# Fitting an antibody to a charged patch on a HIT domain protein

Charged side chains are comfortable in water, and a binder that covers them has to make up for the water it displaces. That is the problem posed by this site on a HIT domain-containing protein from Aureimonas, where a helix rich in arginine and aspartate lies beside aromatic and aliphatic side chains. Here we compare a series of antibody Fv variants against it. Nothing below is measured: all structures and outcomes are computed predictions.

Target sequence: MTHPTFLLDRRLDADAFFVRRLALCRMLLLNDRRWPWLLLVPERPGIVEIFDLSDEDRATLMAETNATARMLAREFAPQKINFGSLGNIVEQFHMHVIARNGRDPAWPGAPFGHPGREPYEPEQADAMIARLAAAELAW

Starting antibody: VH: QVQLQESGAGLVKPSETLSLTCGVAGGTMFEGYWSWIRQPPGKGLEWIGEIKYNGNANYNPSLKSRVTISVDTSKSQFSLKLSSVTAADTAVYYCAREGYNVQIGIMEVYWGQGTLVTVSS VL: DIQMTQSPSILSASVGDRVTITCRASQSITNGFAWYQQKPGKAPTLVIYDATTLNSGVPSRFSGTESGTEFTLTISSLQPDDFATYYCQQLYNTPLTFGQGTKLEIK

Predicted starting complex, target first:
Amino acid sequence: MTHPTFLLDRRLDADAFFVRRLALCRMLLLNDRRWPWLLLVPERPGIVEIFDLSDEDRATLMAETNATARMLAREFAPQKINFGSLGNIVEQFHMHVIARNGRDPAWPGAPFGHPGREPYEPEQADAMIARLAAAELAW
Amino acid sequence: QVQLQESGAGLVKPSETLSLTCGVAGGTMFEGYWSWIRQPPGKGLEWIGEIKYNGNANYNPSLKSRVTISVDTSKSQFSLKLSSVTAADTAVYYCAREGYNVQIGIMEVYWGQGTLVTVSS
Amino acid sequence: DIQMTQSPSILSASVGDRVTITCRASQSITNGFAWYQQKPGKAPTLVIYDATTLNSGVPSRFSGTESGTEFTLTISSLQPDDFATYYCQQLYNTPLTFGQGTKLEIK
């Protein structure tokens, strides 16, 4: 019996930056500087829907989502945190955690697929990744 | 609009190192995969490898011991070195960019025009 | 490594014909699959990505399907501009691999 190895979807790997590993999830920064926009990808093979996770892993996912949301709140002082999972384009399960502001270009709507994407410049990406990787996570 | 252009010597002697540079215009190198693909005359396409802006590279295992891909984002360039070449390495060499926008489900692929490299004594 | 086996190697057809080119993956892949068109002396150009999505500017006579490990490219009514060599590529896992190509020739 082979046990499958977790493989990050190539599209997520190409369109986001690696930030850090948590106990369950790989944390990525989506390449759109209009929002501090993190993705949490459970490092388990074959996870498409949230119910594909074990009860224990689902509890861990929610704890990591909460810790990530608290960190974004501290680091960016946003008006709101939005979180959720869609998967209509990239089916590999990933949890969005997004810092929102009343002046952001999608407010009050959801930012998913909002036109006018602004990629990070290299120095901006490097600085943001370093900041997020060093940020303390509170559980 | 991203534009790619290969440059380098078109003739390389056996046992020497093939060296190519891809110049990138009309965009930044800070997203996607930057790759080299080759095509021997009259034959199919072979993926050589790829690199991300941070220097992380993946190589075709059949070439791994001889290939190095490098990136210089300050010059908007990435490069290929293939050591110990033989006549079997004669091919048109393409550089390419593979990009994604996962929010709207778009793949963007750009290829250079290709440059023939002949390995001959 | 994931091998891509493409058939037929050569396809002769007339303008107006419906043609289908098949590519089979040696193992299961999901959404990491593309079709390219290449004309002599030119770089390949993207026709279809994610198995079924037409690239911008590609005529609607092109379509792609996916069933298990089998992928198809169909041209519903062949035009003179469509005579070229077609390649499939898997982009699911490295090393990325191409099929060996299908040359679509005028009959």

The prefixes H: and L: mark the antibody's heavy and light chains, and residues without a prefix belong to the target. Numbering is sequential along each chain, with no antibody scheme applied.

In the starting model, H:E50 and H:E98 form salt bridges with R10, L:D50 pairs with R11, and H:K52 pairs with D13. Each trial makes one substitution in the best design so far and is judged against that design.

## The heavy-chain loops around the charged helix

Will H:Y33F, in CDR-H1, let the antibody engage the target more strongly? Prediction: yes, more strongly.

The tyrosine rests against R10 and A14 and hydrogen-bonds to D13. Phenylalanine gives up the hydroxyl and that bond, but its ring lies against all three residues. Since D13 already has a partner in H:K52, the hydroxyl may not repay the cost of burying it. Nearby, H:E31 loses an unfavorable approach to D15, along with its bonds to N31 and R117. H:Y33F is carried forward.

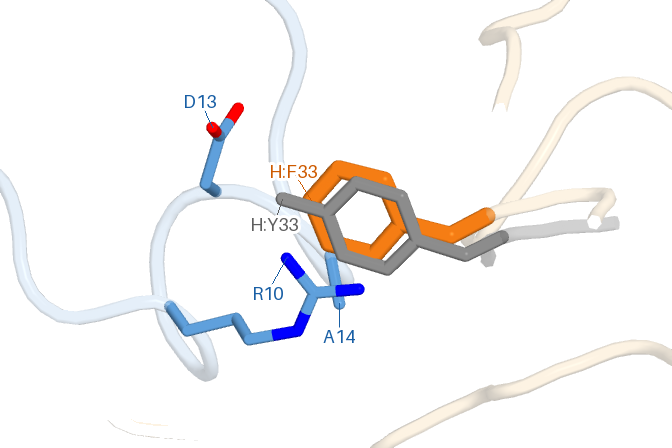
H:Y33F beside R10, D13 and A14, with the old side chain in gray, the new one in orange and target residues in blue. Throughout, dashed lines are the polar contacts of just the one model drawn; the text counts only contacts that most of the models share.

Should H:N101I, in CDR-H3, go into the affinity-maturation round? Prediction: it is optional, as binding seems unaffected.

Asparagine and isoleucine both lean on R117, suggesting that this contact does not need a polar group. H:E31 regains its bonds to N31 and R117, but also its closeness to the like-charged D15. The asparagine stays.

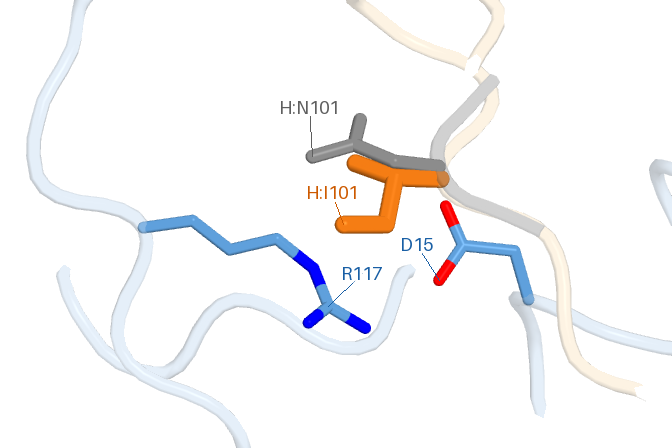
H:N101I with target residues D15 and R117.

Does H:F30S, in CDR-H1, strengthen or weaken the complex? Prediction: it strengthens it.

Phenylalanine touches F17, P122 and A125. Serine keeps the first two contacts, hydrogen-bonds to the backbone of Y120 and uses its own backbone to bond to N31. Its neighbors gain too: H:T28 trades contact with P122 for a hydrogen bond to E121, while H:E31 pairs with R117 and meets P119. Removing the bulky ring plausibly lets the loop settle more comfortably. H:F30S joins H:Y33F in the best design so far.

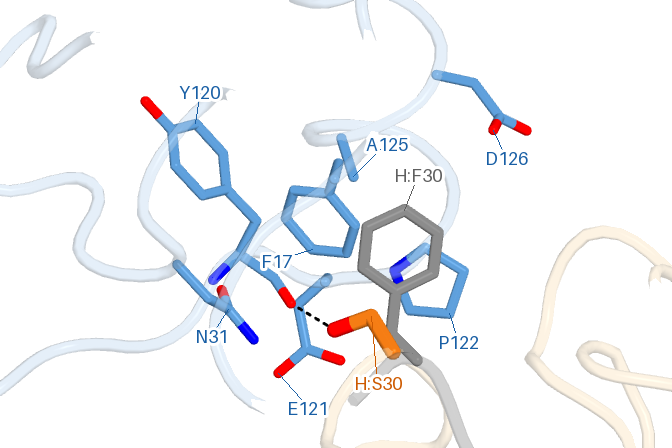
H:F30S among target residues F17, N31, Y120, P122 and A125.

## Beside the arginines

Will L:L96M, in CDR-L3, give the antibody a stronger hold on the target? Prediction: no, the hold is about as strong.

Leucine sits against R10, and methionine does the same. These similarly sized nonpolar side chains appear to do one job equally well, so leucine is retained.

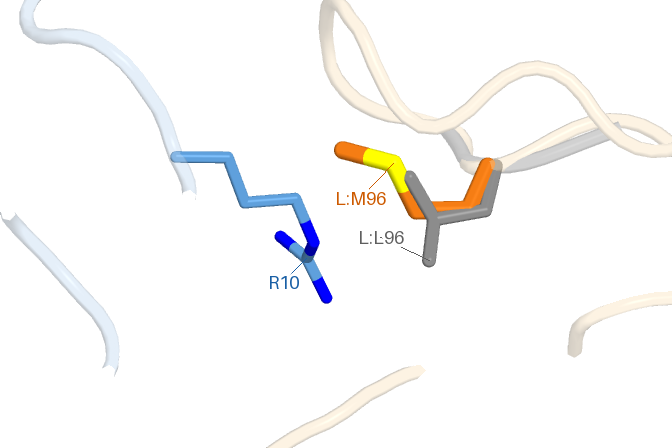
L:L96M next to target residue R10.

Does H:E31Y, in CDR-H1, belong in the affinity-maturation round? Prediction: it is optional, since binding appears unchanged.

Glutamate forms a salt bridge with R117 and touches P119. Tyrosine instead lies against D15 and R117 and hydrogen-bonds to the arginine, which finds a new salt-bridge partner in H:E108. One way of satisfying R117 seems to replace another. The design keeps H:E31.

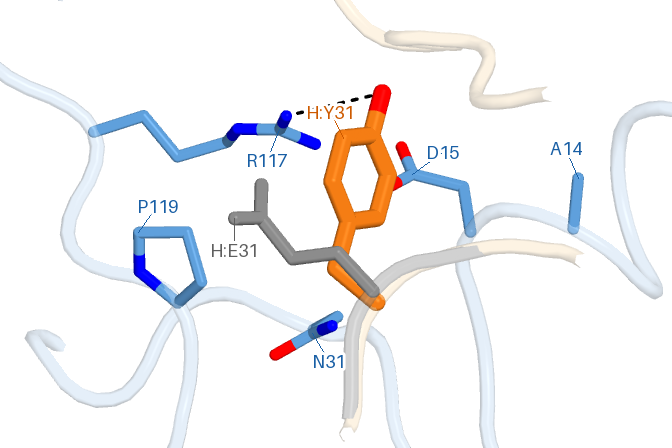
H:E31Y with D15, R117 and P119 of the target.

## Around W37, F17 and P122

Does H:Q103L, in CDR-H3, strengthen or weaken the complex? Prediction: it does neither.

Glutamine nestles against L30 and W37 while hydrogen-bonding to D32 and the backbone of G113. Leucine preserves only the packing. Elsewhere, H:Y100 reaches I89 and H:N101 bonds to R117, while H:S30 loses its bond to N31 and H:E31 its salt bridge. The amide's hydrogen bonds may be worth little more than those it would make with water. Glutamine remains.

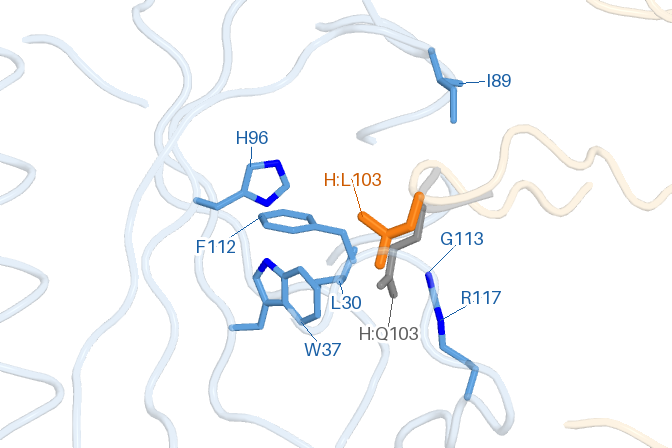
H:Q103L near target residues L30, W37, I89, G113 and R117.

Will H:G32E, in CDR-H1, let the antibody engage the target more strongly? Prediction: no, about as strongly.

Glycine makes a backbone-to-backbone hydrogen bond with A14. Glutamate loses it and only grazes D13, A14 and F17. H:K52 also gives up its bonds to the target backbone, H:S30 leaves P122, and R117 gains both a salt bridge to H:E108 and a like-charged neighbor in H:R97. The contacts do not explain why these losses cost so little. Glycine is kept.

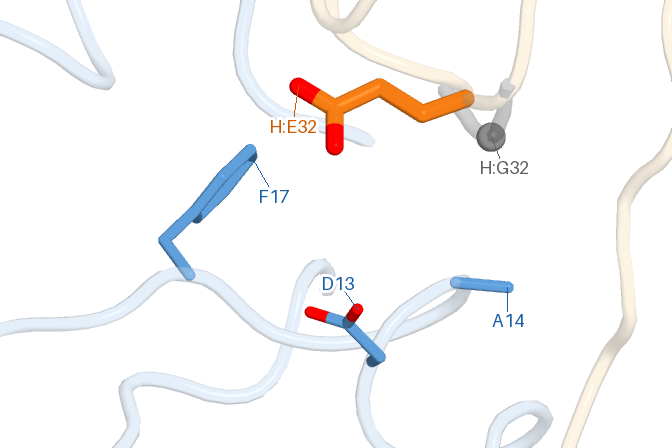
H:G32E alongside target residues D13, A14 and F17.

Should H:T28W, in CDR-H1, be included in affinity maturation? Prediction: it is optional, with no apparent effect on binding.

Threonine hydrogen-bonds to E121, whereas tryptophan lays its ring against E121 and P122. The backbone bond from H:S30 to N31 disappears as well. Added packing may roughly offset the lost polar contacts, and threonine stays.

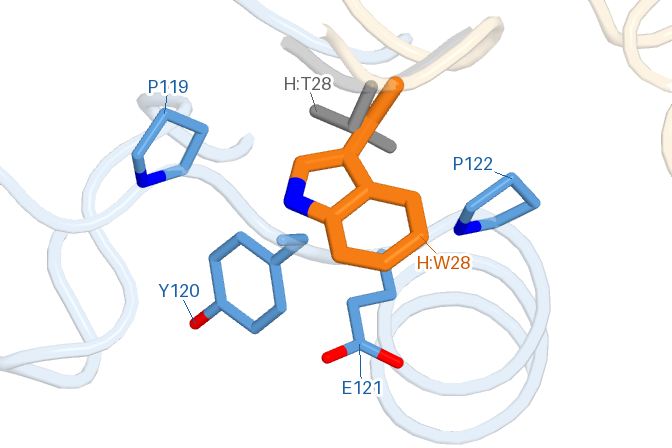
H:T28W beside the target stretch from P119 to P122.

Does H:Y53E, in CDR-H2, make the complex stronger or weaker? Prediction: weaker.

In the best design so far, this tyrosine lies across F17, P122 and D126 and hydrogen-bonds to D126. Glutamate merely brushes F17, and H:S30 again loses its bond to N31. The likely cost is the missing aromatic surface, perhaps compounded by placing a negative charge near D126. The substitution is dropped.

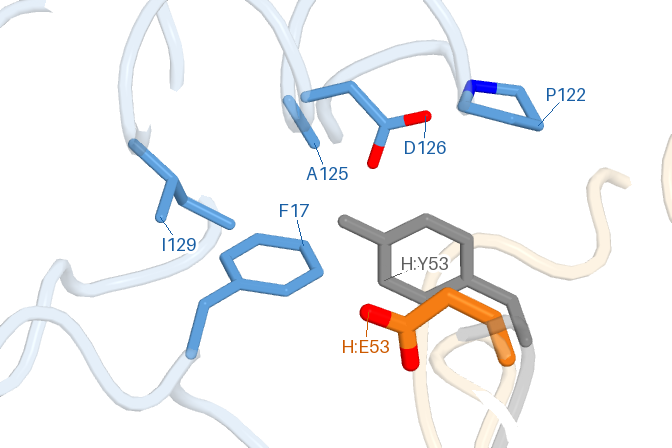
H:Y53E with target residues F17, P122, A125, D126 and I129.

## Along CDR-H3

Will H:Q103T help the antibody bind more tightly? Prediction: no, it binds about as tightly.

The shorter threonine still reaches W37 but lacks glutamine's contact with L30 and its bonds to D32 and G113. R117 exchanges its salt bridge with H:E31 for a hydrogen bond with H:N101, and L:N31 parts from R11. Glutamine, leucine and threonine all touch W37 and fare alike, which suggests that the other contacts here are dispensable. H:Q103 is retained.

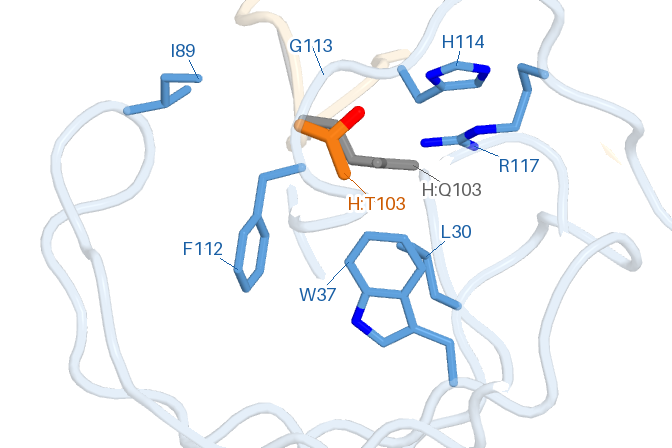
H:Q103T amid L30, W37, G113 and R117 of the target.

Should H:Y100L go into the affinity-maturation round? Prediction: no, it seems to undermine binding.

Both side chains press against R11, so the direct contacts do not account for the difference. Farther away, H:V102 loses touch with L12, and H:S30 leaves P122 while gaining a hydrogen bond to N31. A flat ring may cover the arginine, or brace CDR-H3, better than branched leucine does. Tyrosine stays.

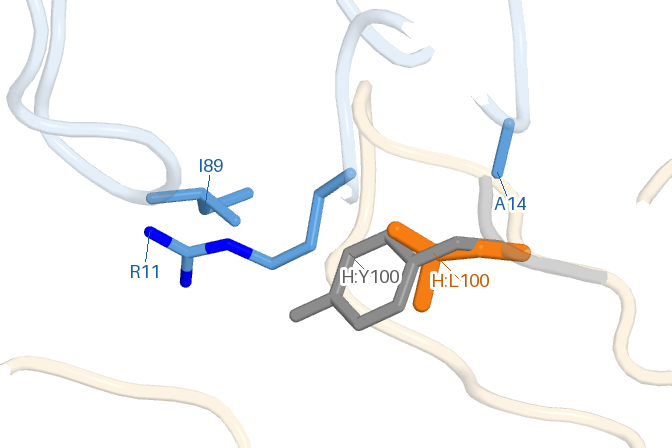
H:Y100L with target residues R11, A14 and I89.

## CDR-L3 at R10 and CDR-H1 at F17

Does L:L96Y, in CDR-L3, strengthen or weaken the complex? Prediction: neither.

Tyrosine keeps leucine's packing against R10 and adds a hydrogen bond to it. L:L91 also comes into contact with R10, while L:N31 slips off R11. With two glutamates already serving R10, another polar partner may have little to add. The design keeps leucine.

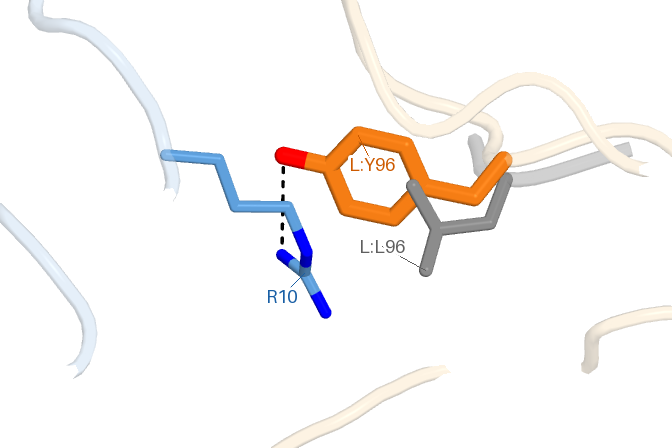
L:L96Y beside target residue R10.

Will H:S30G, in CDR-H1, let the antibody engage the target more strongly? Prediction: no, about as strongly.

Serine's contacts with F17, N31, Y120 and P122 vanish, and glycine makes no lasting ones of its own. H:E31 shifts from R117 and P119 to A16 and F17, while H:K52 settles against D13 and loses its bond to the A16 backbone. Because glycine matches serine, the earlier gain over phenylalanine probably owes more to shedding bulk than to serine's hydrogen bonds. Serine remains in place.

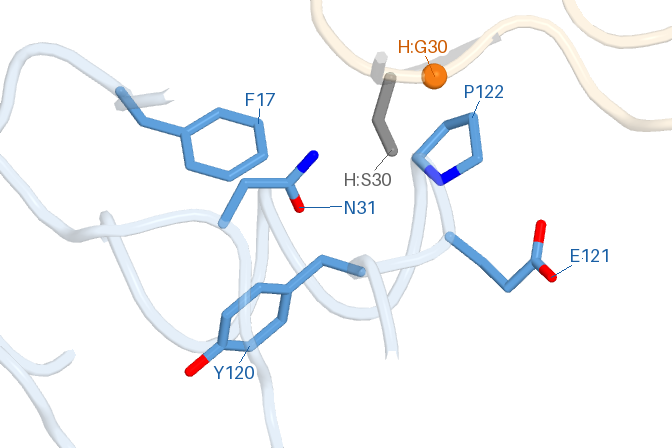
H:S30G among target residues F17, N31, Y120, E121 and P122.

Is L:T94Y, in CDR-L3, one to take into affinity maturation? Prediction: it is optional, as binding looks much the same.

Threonine only skims R10, and the larger tyrosine does no more, while L:N31 loses its contact with R11. This position seems too peripheral for the ring to find useful surface, and the substitution is not carried forward.

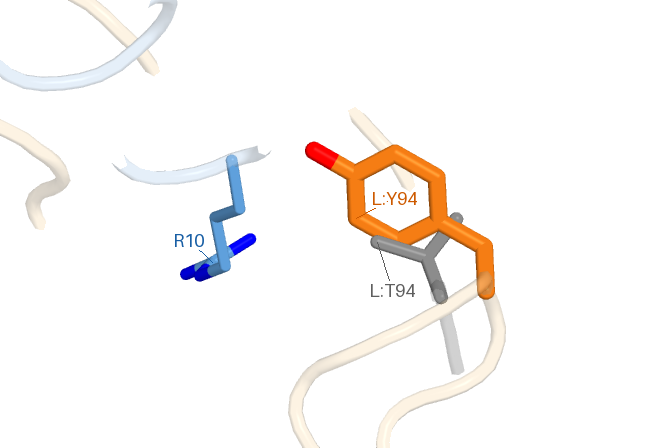
L:T94Y with target residue R10.

## The interface as a whole

The best design overall carries H:Y33F and H:F30S, and it is predicted to bind far better than the starting antibody, with a confidently modelled interface.

Final antibody: VH: QVQLQESGAGLVKPSETLSLTCGVAGGTMSEGFWSWIRQPPGKGLEWIGEIKYNGNANYNPSLKSRVTISVDTSKSQFSLKLSSVTAADTAVYYCAREGYNVQIGIMEVYWGQGTLVTVSS VL: DIQMTQSPSILSASVGDRVTITCRASQSITNGFAWYQQKPGKAPTLVIYDATTLNSGVPSRFSGTESGTEFTLTISSLQPDDFATYYCQQLYNTPLTFGQGTKLEIK

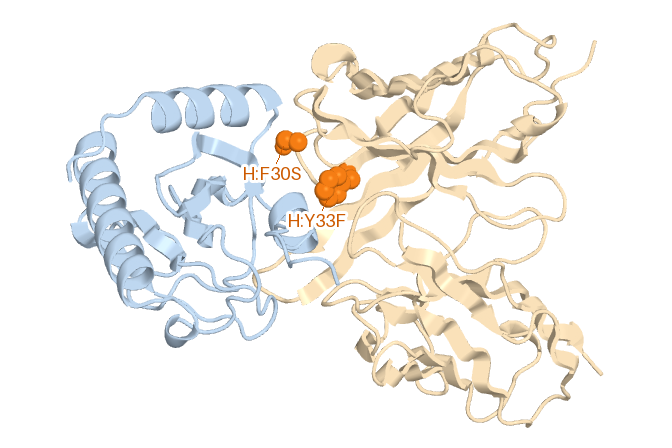
The whole final complex, with the target in pale blue, the antibody in pale orange and the side chains that differ from the start as orange spheres.

The modelled interface rests on complementary charges: H:E50 and H:E98 at R10, L:D50 at R11 and H:K52 at D13, with H:V102 tucked against the same helix. No trial changes these residues, so their importance is inferred from structure alone.

Around that network, the predictions favor three aromatic side chains: phenylalanine at H:33 against R10, D13 and A14, tyrosine at H:53 across F17, P122 and D126, and tyrosine at H:100 against R11. At H:30 they favor something small, either serine or glycine. Positions H:28, H:31, H:32, H:101, H:103, L:94 and L:96 tolerate the alternatives tried without benefiting, even when a new hydrogen bond appears. The choices to avoid, by these predictions, are a bulky ring at H:30, a hydroxyl on the ring at H:33, glutamate at H:53 and leucine in place of the ring at H:100.